The target is hydrogenase maturation factor HypA from a Clostridiales bacterium: MHEASLANRFVQATLEEAAACGAGRVRAAGARIGELHGVIDRHLAGFYEAMTRGTIAEGARLVIERVAATSVCPECGSLVRGRPHFRRCPECGRAGLETVTGLEMELAWIEVE
The starting design is an antibody Fv, heavy chain then light chain, each numbered sequentially from its own first residue: VH: QVQLQQSGPGLVKPSGTLSLTCAVSGASSIKGHFWSWVRQSPGRGLEWIGGIVYNGFTLYSPSLKSRVTMSVDQPKNQFSLHLTSVTAADTAVYYCARDDLGLDYWGQGTLVTVSS VL: DIQLTQSPSSLSVSVGDRVTITCRASQAIGYALAWYQQKPGKAPKLLLYAASILQSGVPSRFSGSGSGTDFTLTISSLQPEDFATYYCQHLDMFGFFGGGTKVEIK

This is the structural model for those sequences.
Amino acid sequence: MHEASLANRFVQATLEEAAACGAGRVRAAGARIGELHGVIDRHLAGFYEAMTRGTIAEGARLVIERVAATSVCPECGSLVRGRPHFRRCPECGRAGLETVTGLEMELAWIEVE
Amino acid sequence: QVQLQQSGPGLVKPSGTLSLTCAVSGASSIKGHFWSWVRQSPGRGLEWIGGIVYNGFTLYSPSLKSRVTMSVDQPKNQFSLHLTSVTAADTAVYYCARDDLGLDYWGQGTLVTVSS
Amino acid sequence: DIQLTQSPSSLSVSVGDRVTITCRASQAIGYALAWYQQKPGKAPKLLLYAASILQSGVPSRFSGSGSGTDFTLTISSLQPEDFATYYCQHLDMFGFFGGGTKVEIK
Repeated sequence: MHEASLANRFVQATLEEAAACGAGRVRAAGARIGELHGVIDRHLAGFYEAMTRGTIAEGARLVIERVAATSVCPECGSLVRGRPHFRRCPECGRAGLETVTGLEMELAWIEVE
Repeated sequence: QVQLQQSGPGLVKPSGTLSLTCAVSGASSIKGHFWSWVRQSPGRGLEWIGGIVYNGFTLYSPSLKSRVTMSVDQPKNQFSLHLTSVTAADTAVYYCARDDLGLDYWGQGTLVTVSS
Repeated sequence: DIQLTQSPSSLSVSVGDRVTITCRASQAIGYALAWYQQKPGKAPKLLLYAASILQSGVPSRFSGSGSGTDFTLTISSLQPEDFATYYCQHLDMFGFFGGGTKVEIK
């Protein structure tokens, strides 16, 4: 279950960041998550809520910023939006599109009291 | 490199308890991931049993929930499976695995036979 | 619960063949699907996650496609080491597996 593993990583990152800034409570945390991971947002948020119980982040909202997938054609440099399932660049016809965005998995911010 | 090493008895009597332990090495911390148990039998194929995170949060397969518990020993970097009231239907190869963007590292497997 | 139906259950093929294996979900699952390879006596090995993203170290002859309910694993030119059983897995809450597809020598 990779949503639970991701949630745990974000909980740990949240608590580490809060400790680093001396906070006593966390109200919210922002996560940037690329769409290519196939994560269902409400499942991730549900695990985050469950795993923060009993911590200084109990009750904190997980705000998920989904990052759309984009690829680049290595031949002509055109950006192609969406999953890299295209066989060929729609501009020049070359194969081998390279992922640029959509694999993000980072804690972007926390909101403390 | 992450390595998962399983231990535990391969023979369990009917109505007894199946107990297995998975030791994690090479990982940065057991804290970073969700840790799963999966079993495989000739009749049922691969079946996810459940998983645990370092702080004790668990998620169990609905079909096994009433008989399954899992635990973590953080100092030893280990996690364990307990399945109670076993029958011949629980005979399978049991695997531990790291659950990240899929089950990307697996233990070696333990054949557990439920027999009198 | 979400059911995954793999087809075919087995196939006999030759080295160099293009192999296509399908996995159908009983309801839409977006891209939340992984593919595994398993050889006899060994644990499964992750090939792809998120339907089409190749795991590090997996040869490029393996590819995945699909979204929603219909997914495909393709081996563009089968190699001797590719004879194995292949499983799909739903990556949602409970991690359900398909029944497997055995790829064997003709």
Every structure described here is a computed model, and every effect on binding is a prediction from how such a model scores the interface, not a laboratory measurement.

## Trial 1: light Ile53→Ser

The first mutation, light Ile53→Ser, lies in CDR-L2. The mutant is predicted to bind more weakly than the starting design, which therefore remains the best design so far. Light Ile53 rests against the target's Leu36, one hydrophobic side chain covering another. The model does not place Ser53 reliably, so its contacts cannot be read. A likely reason for the loss is that serine is too small and too polar to cover a leucine well.

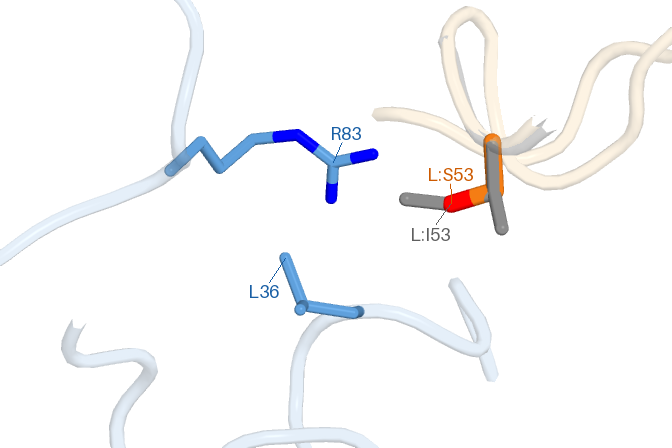
Light Ile53→Ser, with the old side chain in gray, the new one in orange and target residues Leu36 and Arg83 in blue, the mutant being laid onto the earlier design's pose. In every panel, a dashed line is a polar contact in that particular model; the discussion ignores those that don't recur across predictions.

## Trial 2: heavy Asn55→Ser

In CDR-H2, heavy Asn55 is replaced by serine. Predicted affinity stays about the same, and the mutation is not kept. Heavy Asn55 only grazes the target's Met51, and the shorter Ser55 has no lasting contact with the target at all. The neighboring heavy Tyr54 also loses its contact with Gln12. So little is at stake at position 55 in this design that the flat result is perhaps unsurprising.

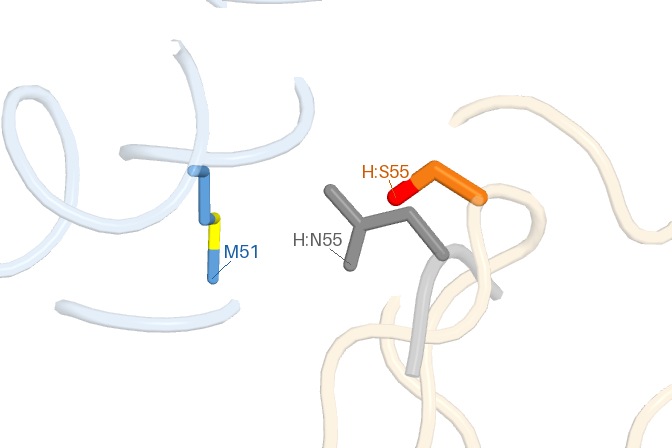
Heavy Asn55→Ser beside target residue Met51.

## Trial 3: heavy Asp100→His

Heavy Asp100→His changes an acidic residue in CDR-H3. The mutant is predicted to bind about as tightly as the best design so far, which stays unchanged. Asp100 forms a salt bridge with the target's Arg9. His100 gives up that pairing of opposite charges but still meets Arg9, through a hydrogen bond and through side-chain contact. The new interactions may roughly make up for the lost one.

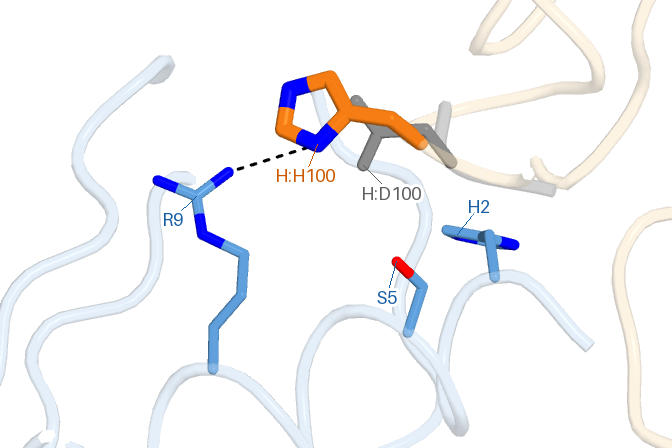
Heavy Asp100→His near target residues His2, Ser5 and Arg9.

## Trial 4: light Ala32→Ser with light Asp92→Phe

Two light-chain mutations are made together: Ala32→Ser in CDR-L1 and Asp92→Phe in CDR-L3. The double mutant is predicted to improve binding and becomes the best design so far, so both mutations are carried forward. Ala32 merely brushes Gly38 of the target, whereas the Ser32 side chain hydrogen-bonds to that glycine's backbone. Asp92 hydrogen-bonds to His43 but sits close to Glu3, another negative charge. Phe92 removes that repulsion and lies against Ile40 and His43. Either change could contribute, and this trial cannot divide the credit between them.

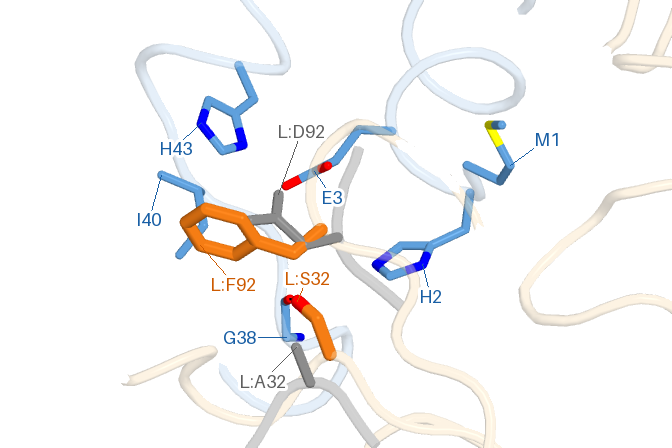
Light Ala32→Ser and light Asp92→Phe, with target residues Met1, His2, Glu3, Gly38, Ile40 and His43.

## Trial 5: heavy Val53→Leu

Heavy Val53→Leu, in CDR-H2, enlarges a hydrophobic side chain by one carbon. Predicted affinity falls, and valine is retained. In the best design so far, Val53 sits against the target's Asn8. Leu53 keeps that contact and adds one with Met51, so the contacts alone do not explain the loss. The extra bulk may simply fit less well here.

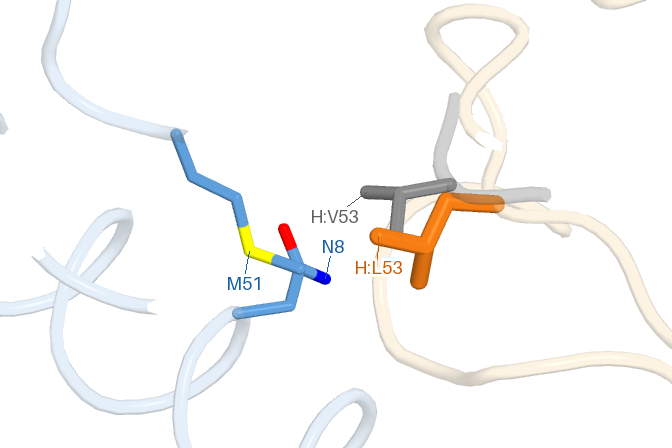
Heavy Val53→Leu near target residues Asn8 and Met51.

## Trial 6: heavy Asp99→Lys

Heavy Asp99→Lys reverses a charge in CDR-H3. This mutant is predicted to bind more weakly, so the best design so far does not change. Asp99 touches the target's Met1, while its backbone hydrogen-bonds to Ser5. Lys99 still touches Met1 and gains contact and a hydrogen bond with His2, but the bond to Ser5 disappears. Heavy Leu103 and light Leu91 newly reach Met1, and light Met93 forms a backbone-to-backbone hydrogen bond with it. Losing the Ser5 bond may outweigh these gains.

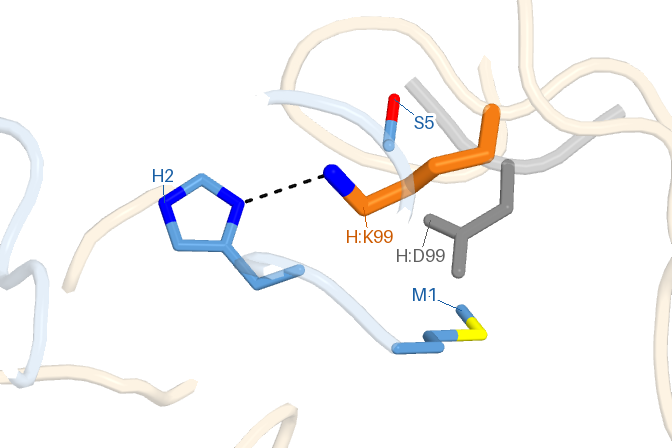
Heavy Asp99→Lys, with target residues Met1, His2 and Ser5.

## Trial 7: heavy Phe34→Tyr

Heavy Phe34→Tyr adds a hydroxyl group to an aromatic ring in CDR-H1. There is no real change in predicted affinity, and the mutation is not adopted. Both Phe34 and Tyr34 lie against Met1, Ala4 and Ser5 of the target. Elsewhere, heavy Leu59 loses its contact with Met1. The preserved aromatic ring probably explains why the two residues are interchangeable in this design.

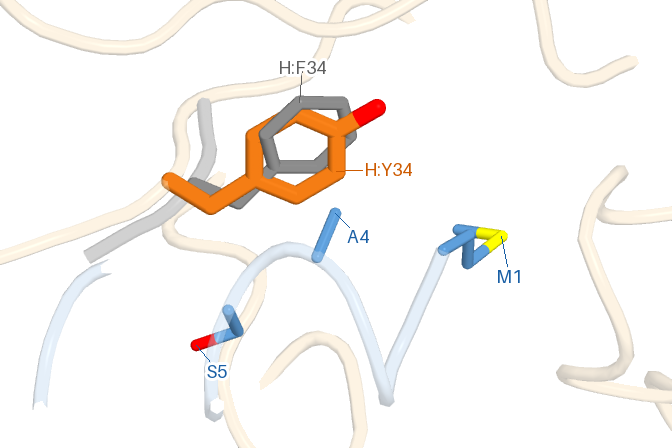
Heavy Phe34→Tyr against target residues Met1, Ala4 and Ser5.

## Trial 8: heavy Phe34→Arg

The same CDR-H1 position now receives a charged side chain, through heavy Phe34→Arg. Predicted affinity falls sharply, and phenylalanine stays. Phe34 covers Met1, Ala4 and Ser5, but the model gives no trustworthy position for Arg34, so no replacement contacts can be claimed. Arginine is long and positively charged, and is probably a poor substitute for an aromatic ring beside Met1 and Ala4.

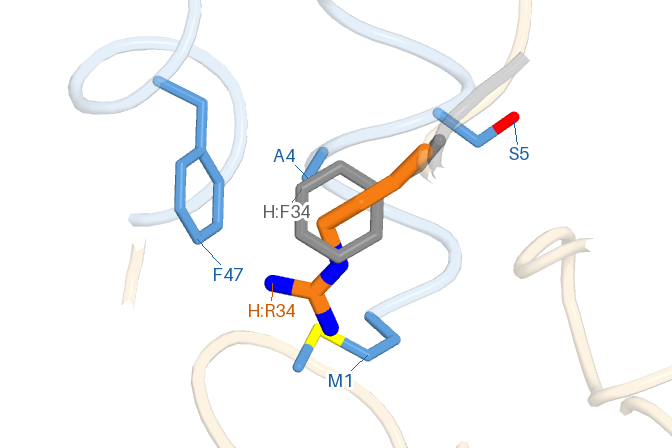
Heavy Phe34→Arg laid onto the earlier design's pose, with target residues Met1, Ala4, Ser5 and Phe47.

## Trial 9: light Met93→Trp

Light Met93→Trp puts a large aromatic side chain in CDR-L3. The mutant is predicted to bind much more tightly, and it becomes the best design so far, with Trp93 carried forward. Met93 touches the target's His43 and makes a backbone hydrogen bond to Glu3. Trp93 gives up that bond, keeps His43 and extends to Phe47. Two other contacts vanish: heavy Leu59 with Met1, and the light Ser32 hydrogen bond to the Gly38 backbone. The broad aromatic surface shared with His43 and Phe47 plausibly outweighs these losses.

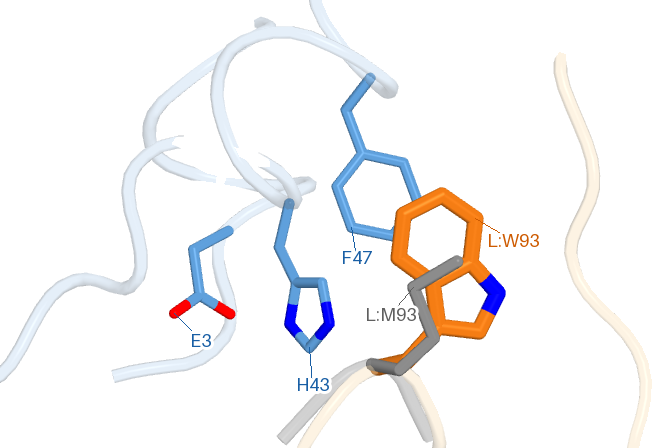
Light Met93→Trp near target residues Glu3, His43 and Phe47.

## Trial 10: light Ile29→Leu

Light Ile29→Leu swaps one hydrophobic residue for another of the same size, but different shape, in CDR-L1. The mutation is predicted to impair binding severely, and isoleucine is kept. Ile29 has only marginal contact with the target's Ile40, and Leu29 has no steady contact. Meanwhile, light Ser32 regains its hydrogen bond to the Gly38 backbone. These small changes do not account for so large a predicted loss.

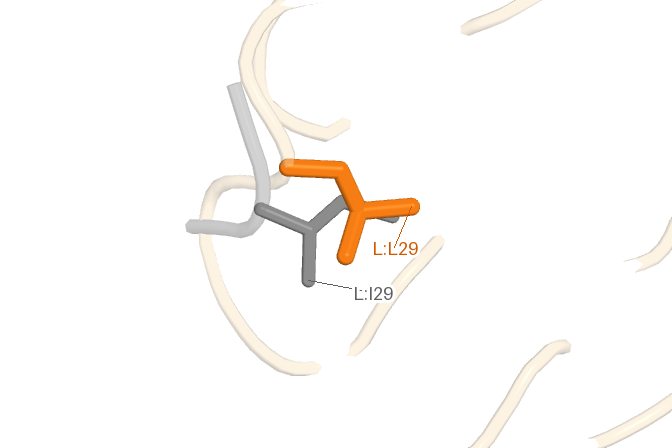
Light Ile29→Leu, with no target residue close enough to be drawn.

## Trial 11: heavy Phe34→Tyr with light Phe94→Leu

Heavy Phe34→Tyr returns, now paired with light Phe94→Leu in CDR-L3. Together they give a mutant predicted to bind far more weakly, and neither mutation is kept. Heavy Phe34 touches Ala4 and Ser5 of the target, and Tyr34 touches these and Met1. Light Phe94 has no steady target contact, while Leu94 just reaches Met1. Heavy Leu101 also gains contact with Leu6. The listed contacts therefore grow, and do not explain the result. Since Tyr34 alone was neutral in an earlier design, suspicion falls on Leu94, but it was not tested alone.

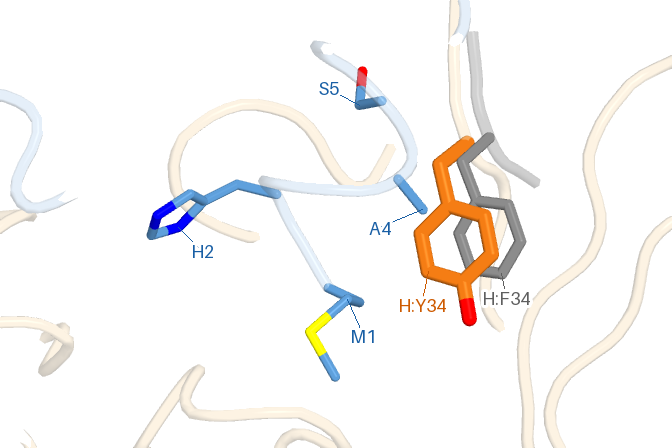
The heavy Phe34→Tyr site in the double mutant, with target residues Met1, His2, Ala4 and Ser5.

## Trial 12: light Phe92→Asp

Light Phe92→Asp restores the starting residue at this CDR-L3 position, leaving Ser32 and Trp93 in place. Predicted affinity drops by a large margin, so Phe92 remains in the best design so far. Phe92 lies against Ile40 and His43. Asp92 recovers the hydrogen bond to His43 but again places its negative charge near Glu3. Lost aromatic contact and renewed repulsion together offer a reasonable explanation. This trial isolates the value of Phe92 in the present design; that of Ser32 remains unseparated.

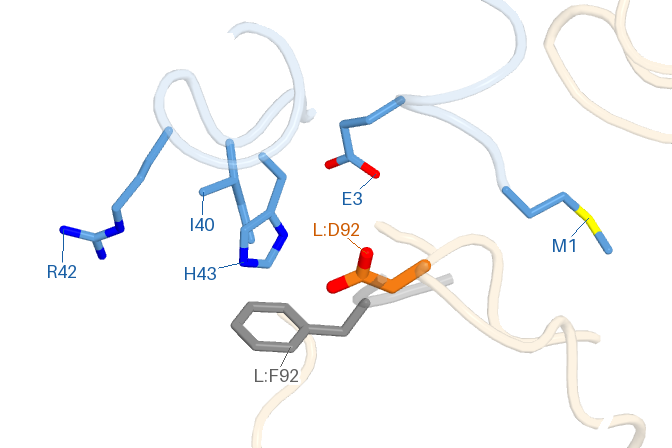
Light Phe92→Asp, with target residues Met1, Glu3, Ile40, Arg42 and His43.

## Trial 13: heavy Tyr54→Glu

Heavy Tyr54→Glu replaces an aromatic residue in CDR-H2 with an acidic one. The predicted affinity rises, making this mutant the best design so far, and Glu54 is carried forward. Tyr54 touches and hydrogen-bonds to the target's Gln12; Glu54 hydrogen-bonds to both Gln12 and Asn8. Nearby, heavy Lys31 exchanges its backbone hydrogen bond to Asn8 for contact with Gln12, and the heavy Asn55 side chain gains a hydrogen bond to the Met51 backbone. A compact, polar side chain probably suits these two amide residues well.

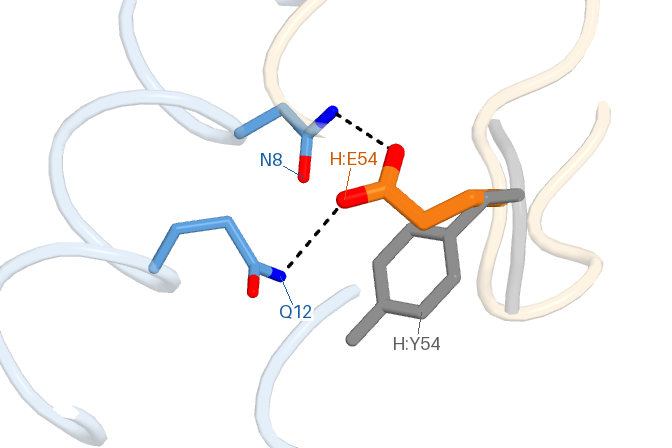
Heavy Tyr54→Glu beside target residues Asn8 and Gln12.

## Trial 14: heavy His33→Tyr

In CDR-H1, heavy His33→Tyr introduces a larger aromatic side chain. The mutant is predicted to bind about equally well, and His33 is kept. The backbone at position 33 hydrogen-bonds to Asn8 with either residue, and Tyr33 adds contact with Arg9. Backbone hydrogen bonds also appear from heavy Gly32 to Arg9 and from heavy Phe34 to Ser5. Why these additions bring no predicted gain is not evident from the contacts.

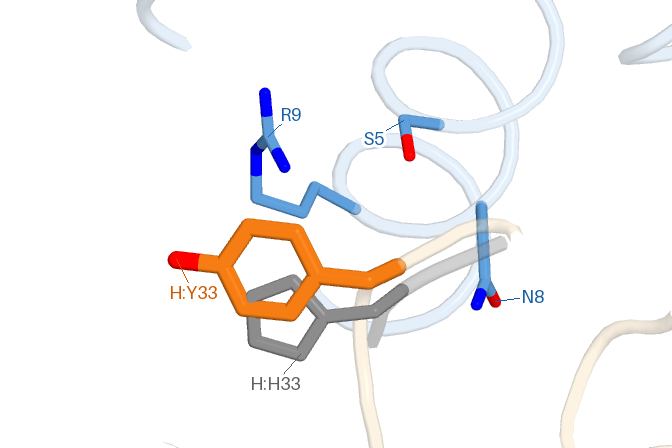
Heavy His33→Tyr near target residues Ser5, Asn8 and Arg9.

## Trial 15: heavy Asp100→Gln

Heavy Asp100→Gln removes a negative charge from CDR-H3. Predicted affinity is essentially unchanged, and aspartate stays. In the best design so far, Asp100 no longer pairs with Arg9 and makes only slight contact with Ser5. Gln100 makes similarly light contact with His2, Ser5 and Arg9. With so little interaction on either side of the exchange, a neutral result seems reasonable.

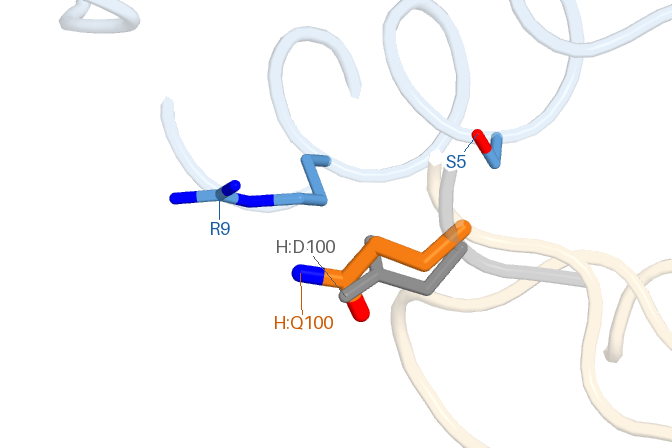
Heavy Asp100→Gln near target residues Ser5 and Arg9.

## Trial 16: light Tyr31→Leu

Light Tyr31→Leu takes an aromatic ring out of CDR-L1. The mutant is predicted to match the best design so far, which is left as it was. Tyr31 lies against the target's Arg83, whereas Leu31 lies against Gly38. One modest contact replaces another, which may be why the balance hardly moves.

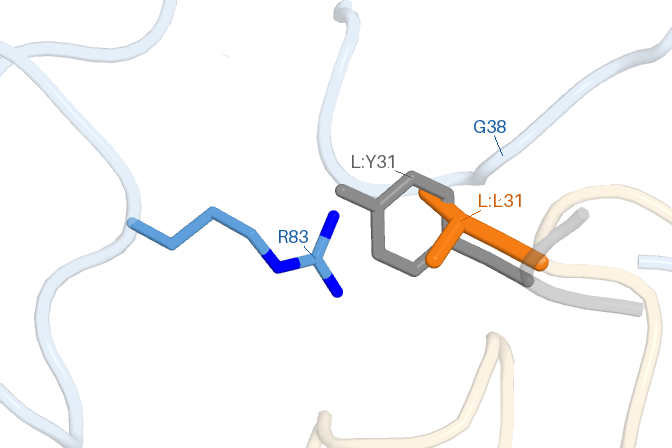
Light Tyr31→Leu, with target residues Gly38 and Arg83.

## Trial 17: heavy His33→Ser

Heavy His33→Ser trims the CDR-H1 side chain. Binding is predicted to be about as tight as before, and the mutation is not carried forward. The backbone hydrogen bond to Asn8 persists with Ser33. As with Tyr33, the shared backbone bond suggests that the side chain here matters little.

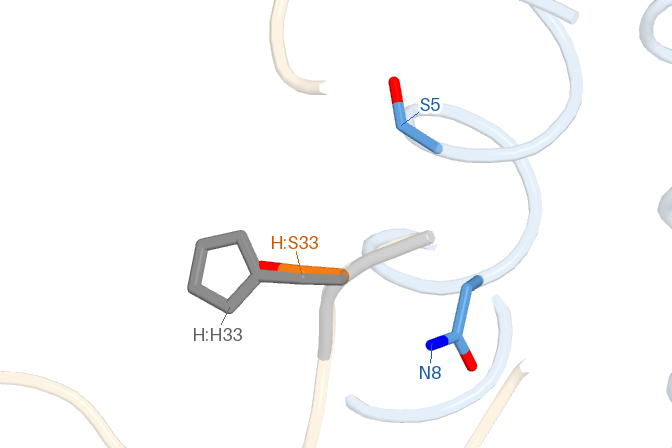
Heavy His33→Ser near target residues Ser5 and Asn8.

## The overall best design

The best design overall is the mutant from Trial 13. It differs from the start by light Ala32→Ser, Asp92→Phe and Met93→Trp, and by heavy Tyr54→Glu, and is predicted to bind far more tightly: VH: QVQLQQSGPGLVKPSGTLSLTCAVSGASSIKGHFWSWVRQSPGRGLEWIGGIVENGFTLYSPSLKSRVTMSVDQPKNQFSLHLTSVTAADTAVYYCARDDLGLDYWGQGTLVTVSS VL: DIQLTQSPSSLSVSVGDRVTITCRASQAIGYSLAWYQQKPGKAPKLLLYAASILQSGVPSRFSGSGSGTDFTLTISSLQPEDFATYYCQHLFWFGFFGGGTKVEIK

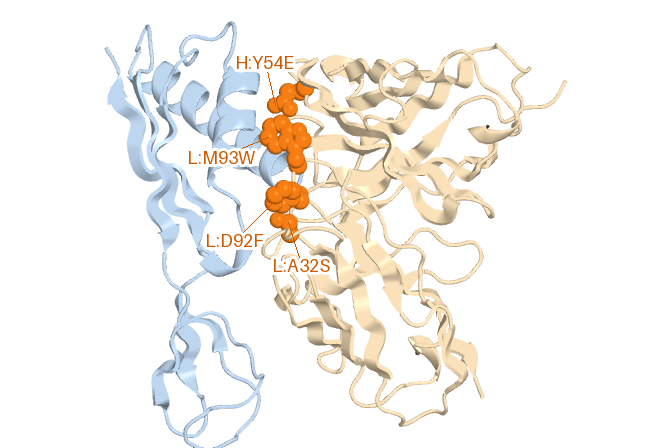
The whole final complex, with the target in pale blue, the antibody in pale orange and the side chains that differ from the start as orange spheres.

## What this target wants from a binder

The predictions favor aromatic side chains at light positions 92 and 93. Phe92 covers Ile40 and His43, while Trp93 covers His43 and Phe47. An acid at light 92 is best avoided, because it sits near Glu3.

Heavy position 34 needs an aromatic residue against Met1, Ala4 and Ser5. Phenylalanine is the safer choice: tyrosine was neutral alone but part of a poor pair, and arginine was strongly disfavored. Light 53 favors a hydrophobic residue over Leu36, and heavy 53 favors valine over leucine.

Around Asn8 and Gln12, the predictions favor a polar, hydrogen-bonding side chain such as heavy Glu54. At heavy 99, aspartate, with its backbone bond to Ser5, is preferred to lysine.

Heavy 33 and 100 and light 31 tolerate the changes tried. Heavy 55 tolerated serine, but only before Asn55 gained its bond to Met51. Light Ile29 is best left alone, although its contacts do not show why. Light Leu94 calls for caution, and the separate value of light Ser32 remains unknown.